The target was the HTH-type transcriptional regulator TtgR from Actinomycetes.

Target sequence: MPRLTRAESQARTREQLIAGAKDLFLREGYTATSLEKVADEAGYSKGAVYSNFRNKDELCLAVLDAIHAEQAEQLSASLDGVTELDAMFEAFQRWAERSIGDQAWTALEVEFATNVRRDPRLRDELAIRDKAIRDTITGVLAKHTEEYGIKLPMPAEDCATALLSLGIGLGVQRAIDPSIPVGVLTEVMRMFAGRS

Starting nanobody, numbered sequentially along the chain: QVQLAESGGGLVQAGGSLRLSCAASGRTFSIRSTGWFRQAPGKERDFVAGILRSSGSTYYADSVKGRFTITRDNYKNTLYLQMDSLKPEDTAVYYCKGLVRDLERYPFTFVWGQGTLVTVSS

In silico complex, binder last:
Amino acid sequence: MPRLTRAESQARTREQLIAGAKDLFLREGYTATSLEKVADEAGYSKGAVYSNFRNKDELCLAVLDAIHAEQAEQLSASLDGVTELDAMFEAFQRWAERSIGDQAWTALEVEFATNVRRDPRLRDELAIRDKAIRDTITGVLAKHTEEYGIKLPMPAEDCATALLSLGIGLGVQRAIDPSIPVGVLTEVMRMFAGRS
Amino acid sequence: QVQLAESGGGLVQAGGSLRLSCAASGRTFSIRSTGWFRQAPGKERDFVAGILRSSGSTYYADSVKGRFTITRDNYKNTLYLQMDSLKPEDTAVYYCKGLVRDLERYPFTFVWGQGTLVTVSS
């Protein structure tokens, strides 16, 4: 058994609670999941859950953050060792086929946003996260336009907004109708790069 | 600001072994080390090996498959690269790559360590 410091033990407990909550939220949805069920599923006391999360909304937000981090890691892994622009688009498309429109994840995102829409604090937290994603895409676009000599059709920030919006909208549609191809996102990316 | 620090580089004869480590400094719980890259003199930085935190799946550049092994100690947030059967062409500065999840800042960004030199003599 590994020897853990207090900080390492606390981080492990928090990670395990998030993992258990993620399984429950994805299976049963936001409304049907409770902190008590999460404690039971993860094998922890209710006190351990409350010491890490004030309420279900804080926990659900942490679950969504964990899912986003996993997706960022998977996308990064898909691009590792890829040096040609066309191959980068193909790797992105393979990631998108697996990730955009996952029914359980999409349902959780929509249900959570709907349930917290009247809470200004949680709306601000979601807006901060959306802006951070747009800023990340903007940075990626700026780096690659310089590297490959690409002239974007709009300012990089507007291209990032367009791409994120398309990805989100495509995800909602694909969660309902999986026959909708994800390739339209990649084709728009090619058009922005002048490579259609 | 969180930094990655590689260690374990050095001079080794062909056929030898080295073990590289990558540790985070600063707010260590905000970094997830994801992979190793290397840069030989006069060349571009090349991918070596990666590991997915979520699944533990490992993946390798063809040039190192079967000789190099990537592992991660999630409790210490430390990434390792075991390099066996080293060849002169493995001579390079080795960098680790990490994903930063700053609790005060959100986006996810990738960061590099400062590198550790591996020299393989014939």

All structures and binding effects described here were predicted, and none was measured.

## Tyr59→Leu

The first mutant replaced Tyr59, in the nanobody's CDR2, with leucine. The tyrosine lay against target Ala77 and Asp80 and formed a hydrogen bond with the aspartate. The mutant was a far poorer predicted binder, and the starting sequence remained the working design. No reliable binding geometry emerged. Leucine has neither the reach nor the hydroxyl of tyrosine, so the substitution probably removed an anchor to Asp80.

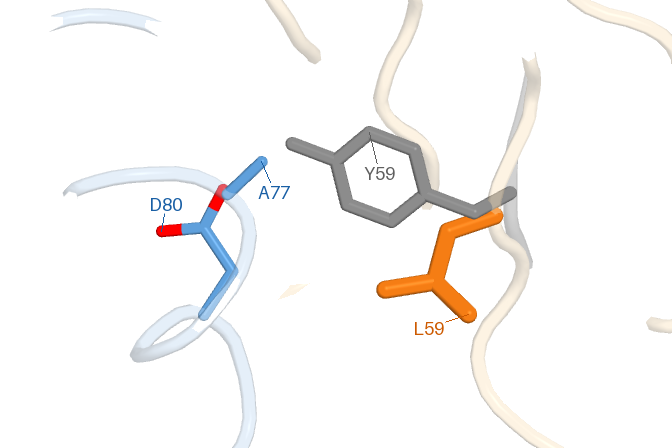
Tyr59→Leu beside target Ala77 and Asp80, with the old side chain in gray, the new one in orange and target residues in blue. Only one of the repeated predictions is pictured each time, with dashes for its possible hydrogen bonds; the discussion ignores those that don't recur across predictions.

## Phe108→Arg

In CDR3, Phe108 rested on target His68, Ala69 and Ala72. When it became arginine, the modelled interaction got much weaker, and the substitution was dropped. The nanobody could no longer be placed with confidence. A helical patch made largely of alanines offers a shallow, nonpolar surface, which presumably suited a flat ring better than a flexible, charged chain.

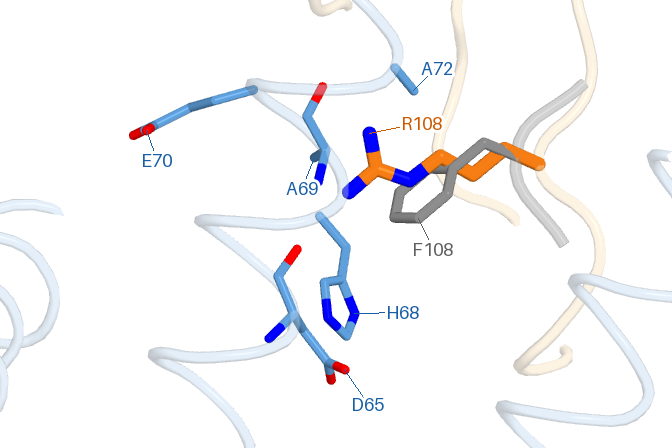
Phe108→Arg laid onto the earlier pose, with target Asp65, His68, Ala69, Glu70 and Ala72.

## Phe29→Tyr

This substitution added a hydroxyl to Phe29, a CDR1 residue in contact with target Ala11. Predicted binding was essentially unchanged, and the working design kept phenylalanine. The tyrosine only grazed Ala11, while binder Arg101 gained contact with target Ala69. Close packing at Ala11 seemed to matter little, although the two changes might have offset each other.

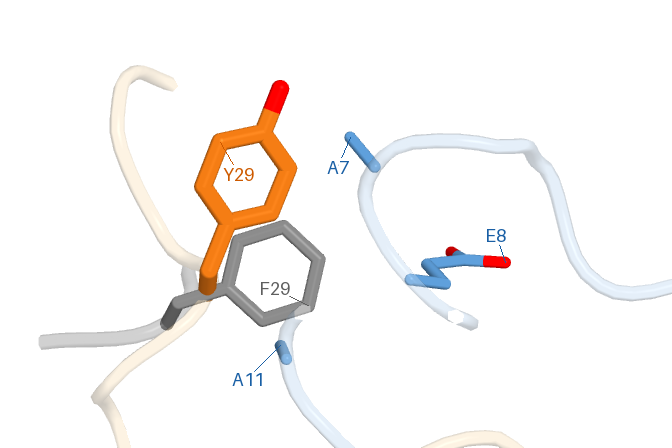
Phe29→Tyr near target Ala7, Glu8 and Ala11.

## Ile51→Asn and Leu52→His

Two neighbouring CDR2 residues were made polar together. Ile51 had only brushed target Glu73, whereas Leu52 sat against Glu73 and Gln74. The double mutant was expected to be a much weaker binder and was set aside. Its position on the target was uncertain. Lost nonpolar packing, at the interface or within the nanobody, was a plausible cause, but the effects of the two substitutions could not be separated.

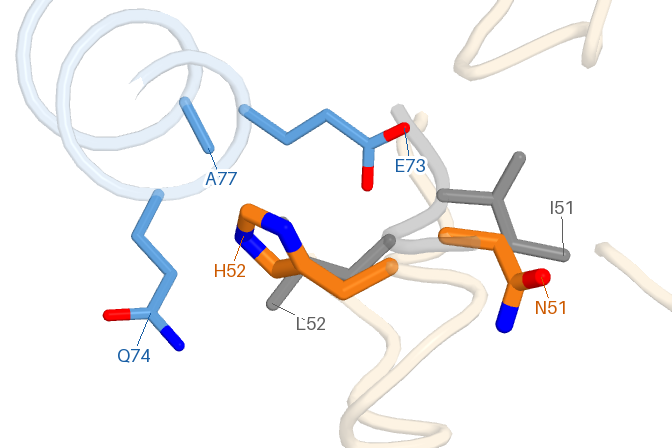
Ile51→Asn and Leu52→His with target Glu73, Gln74 and Ala77.

## Leu52→Phe

Binder Leu52, which lay over target Glu73 and Gln74, was next changed alone, to phenylalanine. The result was a far poorer predicted binder, so leucine stayed. There was no dependable pose to inspect. Since phenylalanine is also hydrophobic, the likely difficulty was shape: a rigid ring may not fit where a smaller, branched side chain did.

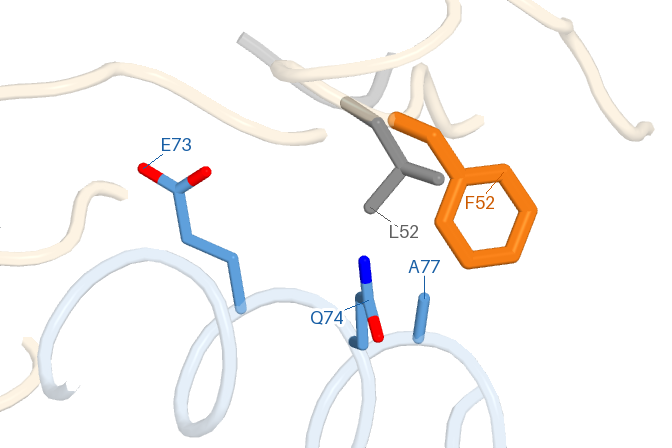
Leu52→Phe with target Glu73, Gln74 and Ala77.

## Phe108→Tyr

Binder Phe108, the ring covering target His68, Ala69 and Ala72, was replaced with tyrosine. The modelled interaction got stronger, and this mutant became the working design.

Of those partners, Tyr108 retained only Ala69. Elsewhere, binder Arg32 came against target Ala69 and Glu73, and binder Leu99 also reached Glu73. The losses included a backbone hydrogen bond between binder Arg53 and target Glu73 and the salt bridge from binder Lys97 to target Asp80. Tyrosine may have preserved aromatic packing while better tolerating the polar surroundings, but no new hydrogen bond from its hydroxyl accounted for the gain.

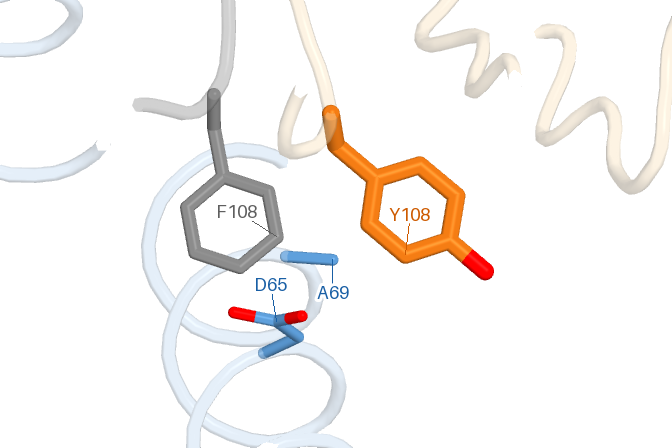
Phe108→Tyr near target Asp65 and Ala69, with the old binder laid onto the new pose.

## Phe110→Arg

Arginine was introduced in place of Phe110, a CDR3 residue that now touched target Ala72 and Ser76. This mutant was a poorer predicted binder than the working design and was not kept. The nanobody shifted, and Arg110 lay close to target Lys143. Exchanging a nonpolar contact for two neighbouring positive charges probably cost more than was recovered by the restored salt bridge between binder Lys97 and target Asp80.

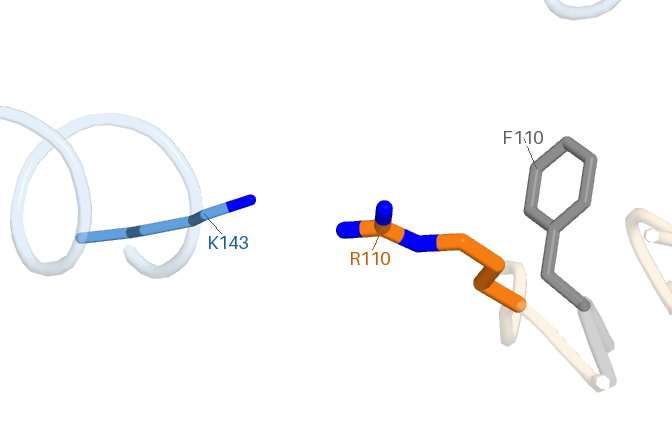
Phe110→Arg and target Lys143, with the old binder superimposed on the new pose.

## Pro107→Val

Pro107 in CDR3 contacted target Arg129 and Ala132. With valine in its place, the nanobody was expected to be a much stronger binder, and Val107 joined Tyr108 in the working design.

The valine stayed against Ala132 as the pose shifted. Binder Ser54 gained backbone and side-chain hydrogen bonds to target Glu73, and framework Phe37 met target Asp80. Binder Lys97 lost its hydrogen bond to target Ser76, and binder Leu99 left target Ala69 and Glu73. Proline restricts the backbone, so valine may have let the loop settle differently while still supplying a compact nonpolar contact.

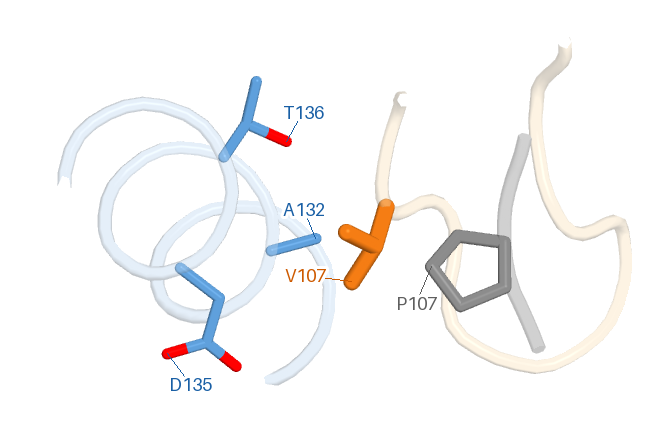
Pro107→Val with target Ala132, Asp135 and Thr136, the old binder laid onto the new pose.

## Arg53→Leu

Arg53 of CDR2, which formed a salt bridge with target Glu15, was changed to leucine. The modelled interaction stayed about as strong, and arginine was retained. Leucine lost the bridge and made only glancing contact with target Glu73. The ion pair apparently contributed little overall, as often happens when water can solvate both charges.

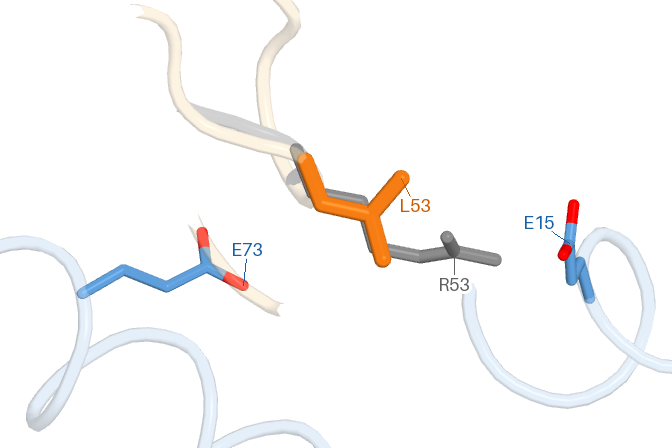
Arg53→Leu with target Glu15 and Glu73.

## Ser54→Asp

Binder Ser54 touched target Glu70 and was hydrogen-bonded to Glu73. Substituting aspartate gave a far poorer predicted binder, which was discarded. Asp54 still touched Glu70, but the hydrogen bonds were gone and its carboxylate sat near both glutamates. Binder Phe37 also lost contact with target Asp80. The likely cause was the replacement of a neutral hydrogen-bond donor with a negative charge in an already acidic patch.

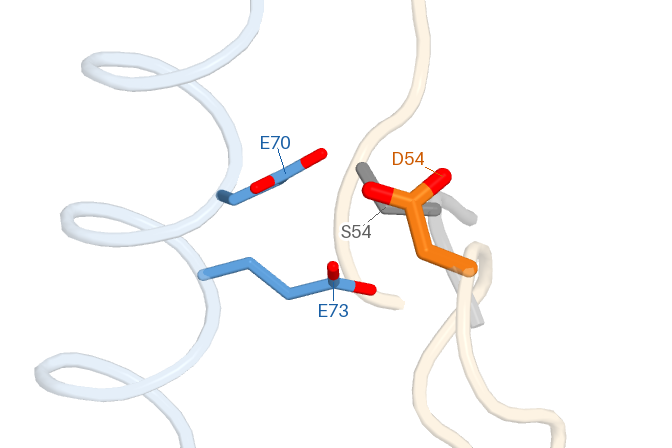
Ser54→Asp beside target Glu70 and Glu73.

## Arg32→Pro and Ser54→Arg

This mutant combined proline at CDR1 position 32 with arginine at CDR2 position 54. Arg32 had lain along target Ala69 and Glu73, forming a salt bridge with the latter, while Ser54 touched Glu70 and bonded to Glu73. The modelled interaction became much weaker, and neither substitution was carried forward.

In the shifted pose, Pro32 made no persistent contact. Arg54 paired with target Glu70 but also approached the positive charge of target Lys22. Both original links to Glu73 had been removed, which may explain the result, though neither substitution could be blamed alone.

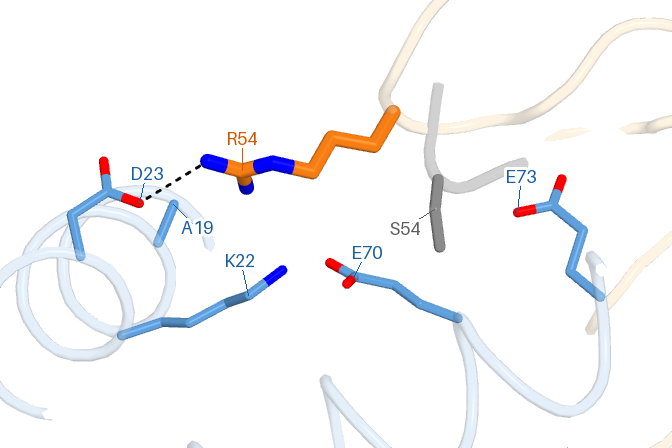
Ser54→Arg among target Ala19, Lys22, Asp23, Glu70 and Glu73.

## Arg101→Tyr

Tyrosine replaced Arg101, a CDR3 residue that formed a salt bridge with target Asp65 but also lay near the like charge of target Arg129. The mutant was expected to bind far more weakly, and the working design stood.

Tyr101 remained against Asp65 and hydrogen-bonded to it. Farther away, target Glu73 lost its packing with binder Arg32 and its hydrogen bonds with binder Ser54. Accommodating the bulky ring may therefore have disturbed the grip on Glu73, despite a reasonable local contact.

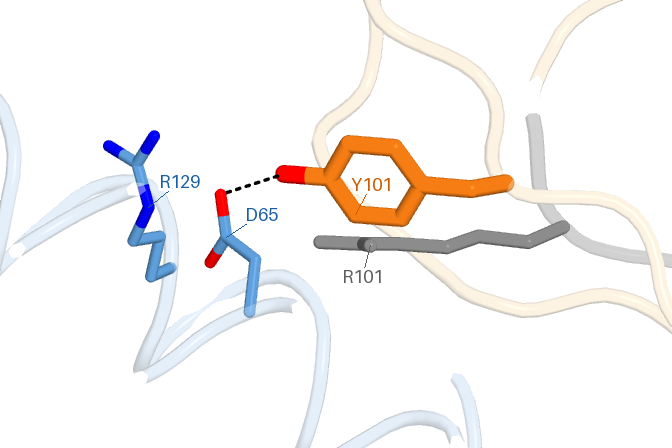
Arg101→Tyr with target Asp65 and Arg129.

## Ser33→Arg

Ser33, a small CDR1 residue touching target Glu73, was enlarged to arginine. This made the nanobody a far poorer predicted binder, and serine was kept. Arg33 stretched across target Glu73, Ser76 and Ala77, forming a hydrogen bond with Ser76 and a salt bridge with Asp80. However, Asp80 lost its packing with binder Tyr59 and its salt bridge with binder Lys97. The arginine seemed to compete with existing partners that were worth more than the contacts it added.

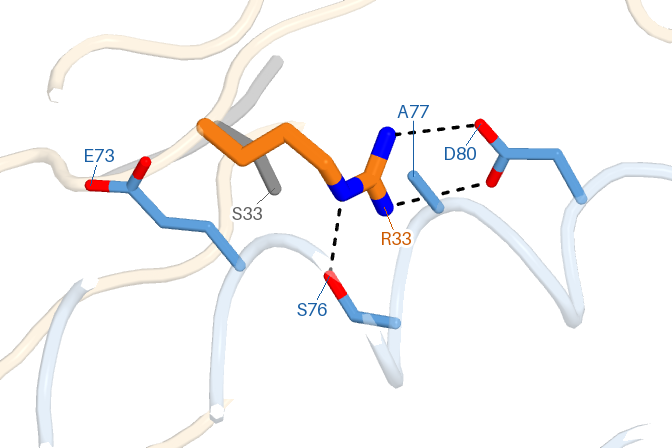
Ser33→Arg with target Glu73, Ser76, Ala77 and Asp80.

## Tyr106→Lys and Tyr108→His

Two CDR3 tyrosines were exchanged at once. Tyr106 lay against target Ile128 and Arg129 and hydrogen-bonded to the arginine, while Tyr108 now touched target Ala72 and made a backbone hydrogen bond with Thr136. The modelled interaction got weaker, and both tyrosines were retained.

Lys106 kept only the Ile128 contact. His108 lay against target Asp65 and Ala69, bonding to the Asp65 backbone. The pose moved, and binder Ser54 lost its hydrogen bonds to target Glu73. The tyrosines probably helped orient the nanobody, but their separate roles were not resolved here.

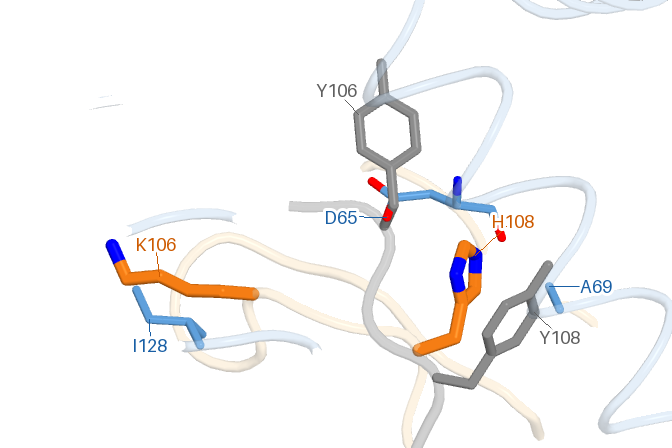
Tyr106→Lys and Tyr108→His with target Asp65, Ala69 and Ile128, the old binder laid onto the new pose.

## Tyr106→Thr

Binder Tyr106, the partner of target Ile128 and Arg129, was then shortened to threonine on its own. A much weaker binder was predicted, and the substitution was rejected. Thr106 scarcely reached target Asp65 and Arg129, and the nanobody shifted so that its Glu44 approached target Glu147, another negative charge. Threonine also carries a hydroxyl, but it presumably lacked the length and broad face needed to engage this helix.

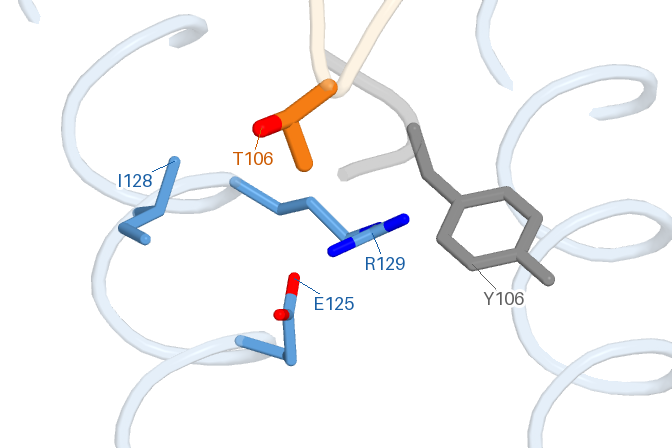
Tyr106→Thr with target Glu125, Ile128 and Arg129, the old binder superimposed on the new pose.

## Tyr108→Leu

Leucine was substituted for binder Tyr108, which contacted target Ala72 and shared a backbone hydrogen bond with Thr136. The modelled interaction weakened greatly, leaving the working design unchanged. Leu108 touched target Ala69 instead, and the Thr136 bond disappeared, as did the bonds from binder Ser54 to target Glu73. Together with the earlier mutants at this position, the result suggested a need for a large aromatic ring that hydrophobicity alone could not meet.

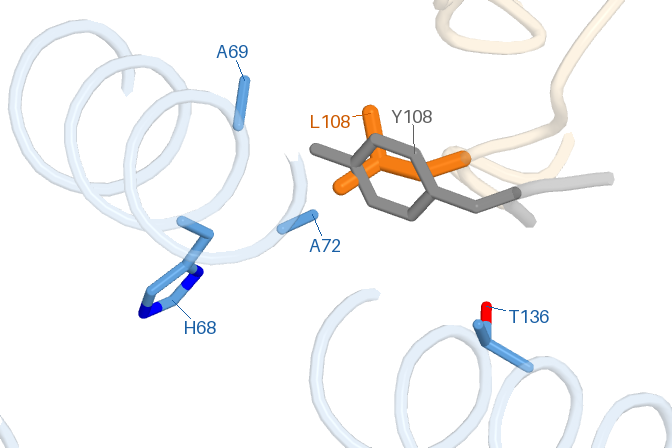
Tyr108→Leu with target His68, Ala69, Ala72 and Thr136.

## Arg101→Gln and Phe110→Ile

Both of these substitutions lay in CDR3. Arg101 had paired with target Asp65 while sitting near target Arg129, and Phe110 had rested on target Ser76. The double mutant was a better predicted binder and became the working design.

Gln101 had no lasting contact with the target, Ile110 only skimmed Ser76, and binder Leu99 regained contact with target Glu73. Glutamine may have relieved repulsion from Arg129 without the bulk of tyrosine, and isoleucine may have left room for Leu99. Neither was tested alone, so the gain belonged to the pair.

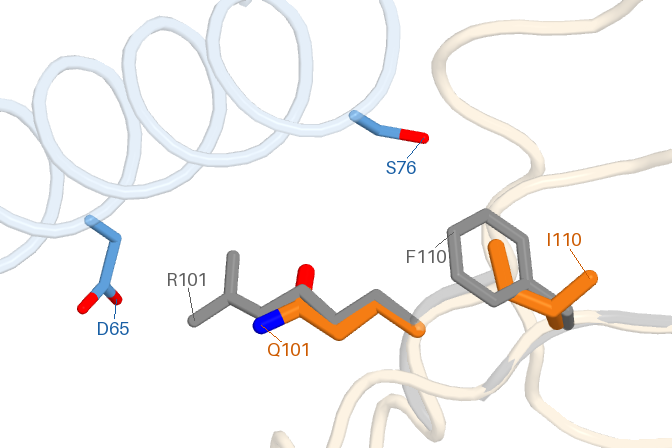
Arg101→Gln and Phe110→Ile with target Asp65 and Ser76.

## What the predictions favored

The best design overall carried Arg101→Gln, Pro107→Val, Phe108→Tyr and Phe110→Ile. It was a far better predicted binder than the starting nanobody, and its interface was modelled with confidence.

Final sequence: QVQLAESGGGLVQAGGSLRLSCAASGRTFSIRSTGWFRQAPGKERDFVAGILRSSGSTYYADSVKGRFTITRDNYKNTLYLQMDSLKPEDTAVYYCKGLVQDLERYVYTIVWGQGTLVTVSS

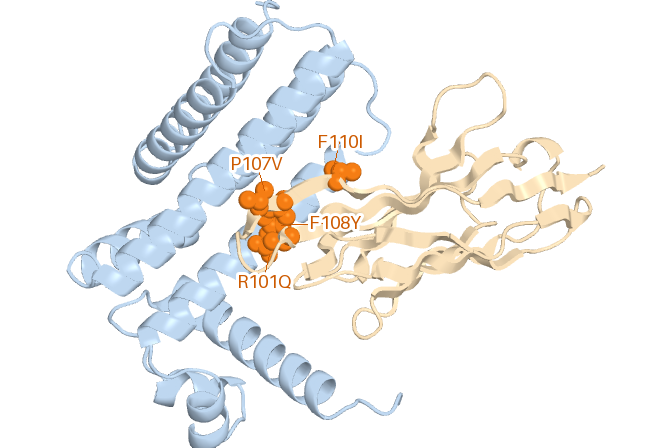
The whole final complex, with the target in pale blue, the binder in pale orange and side chains that differ from the start as orange spheres.

The predictions favored a binder that held the target's acidic stretch from Glu70 to Asp80. Target Glu73 was central, receiving a salt bridge from binder Arg32, hydrogen bonds from Ser54 and packing from Ser33, Leu52 and Leu99. Small neutral side chains were preferred at binder positions 33 and 54, and leucine over a ring at 52. Target Asp80 provided a second anchor, met by binder Tyr59, Lys97, Phe37 and Phe47.

In CDR3, the preferred pattern was tyrosine at 106 against target Ile128 and Arg129, valine at 107 against Ala132, and tyrosine at 108 against Ala72. Glutamine at 101 and isoleucine at 110 were favored in combination, while binder positions 29 and 53 each tolerated the one substitution tried.

The predictions argued against placing negative charge beside target Glu70 and Glu73, putting arginine at binder positions 33, 108 or 110, adding a bulky ring at 101, or removing the rings at 59, 106 and 108. New local contacts tended not to pay when they came at the expense of the existing hold on Glu73 or Asp80.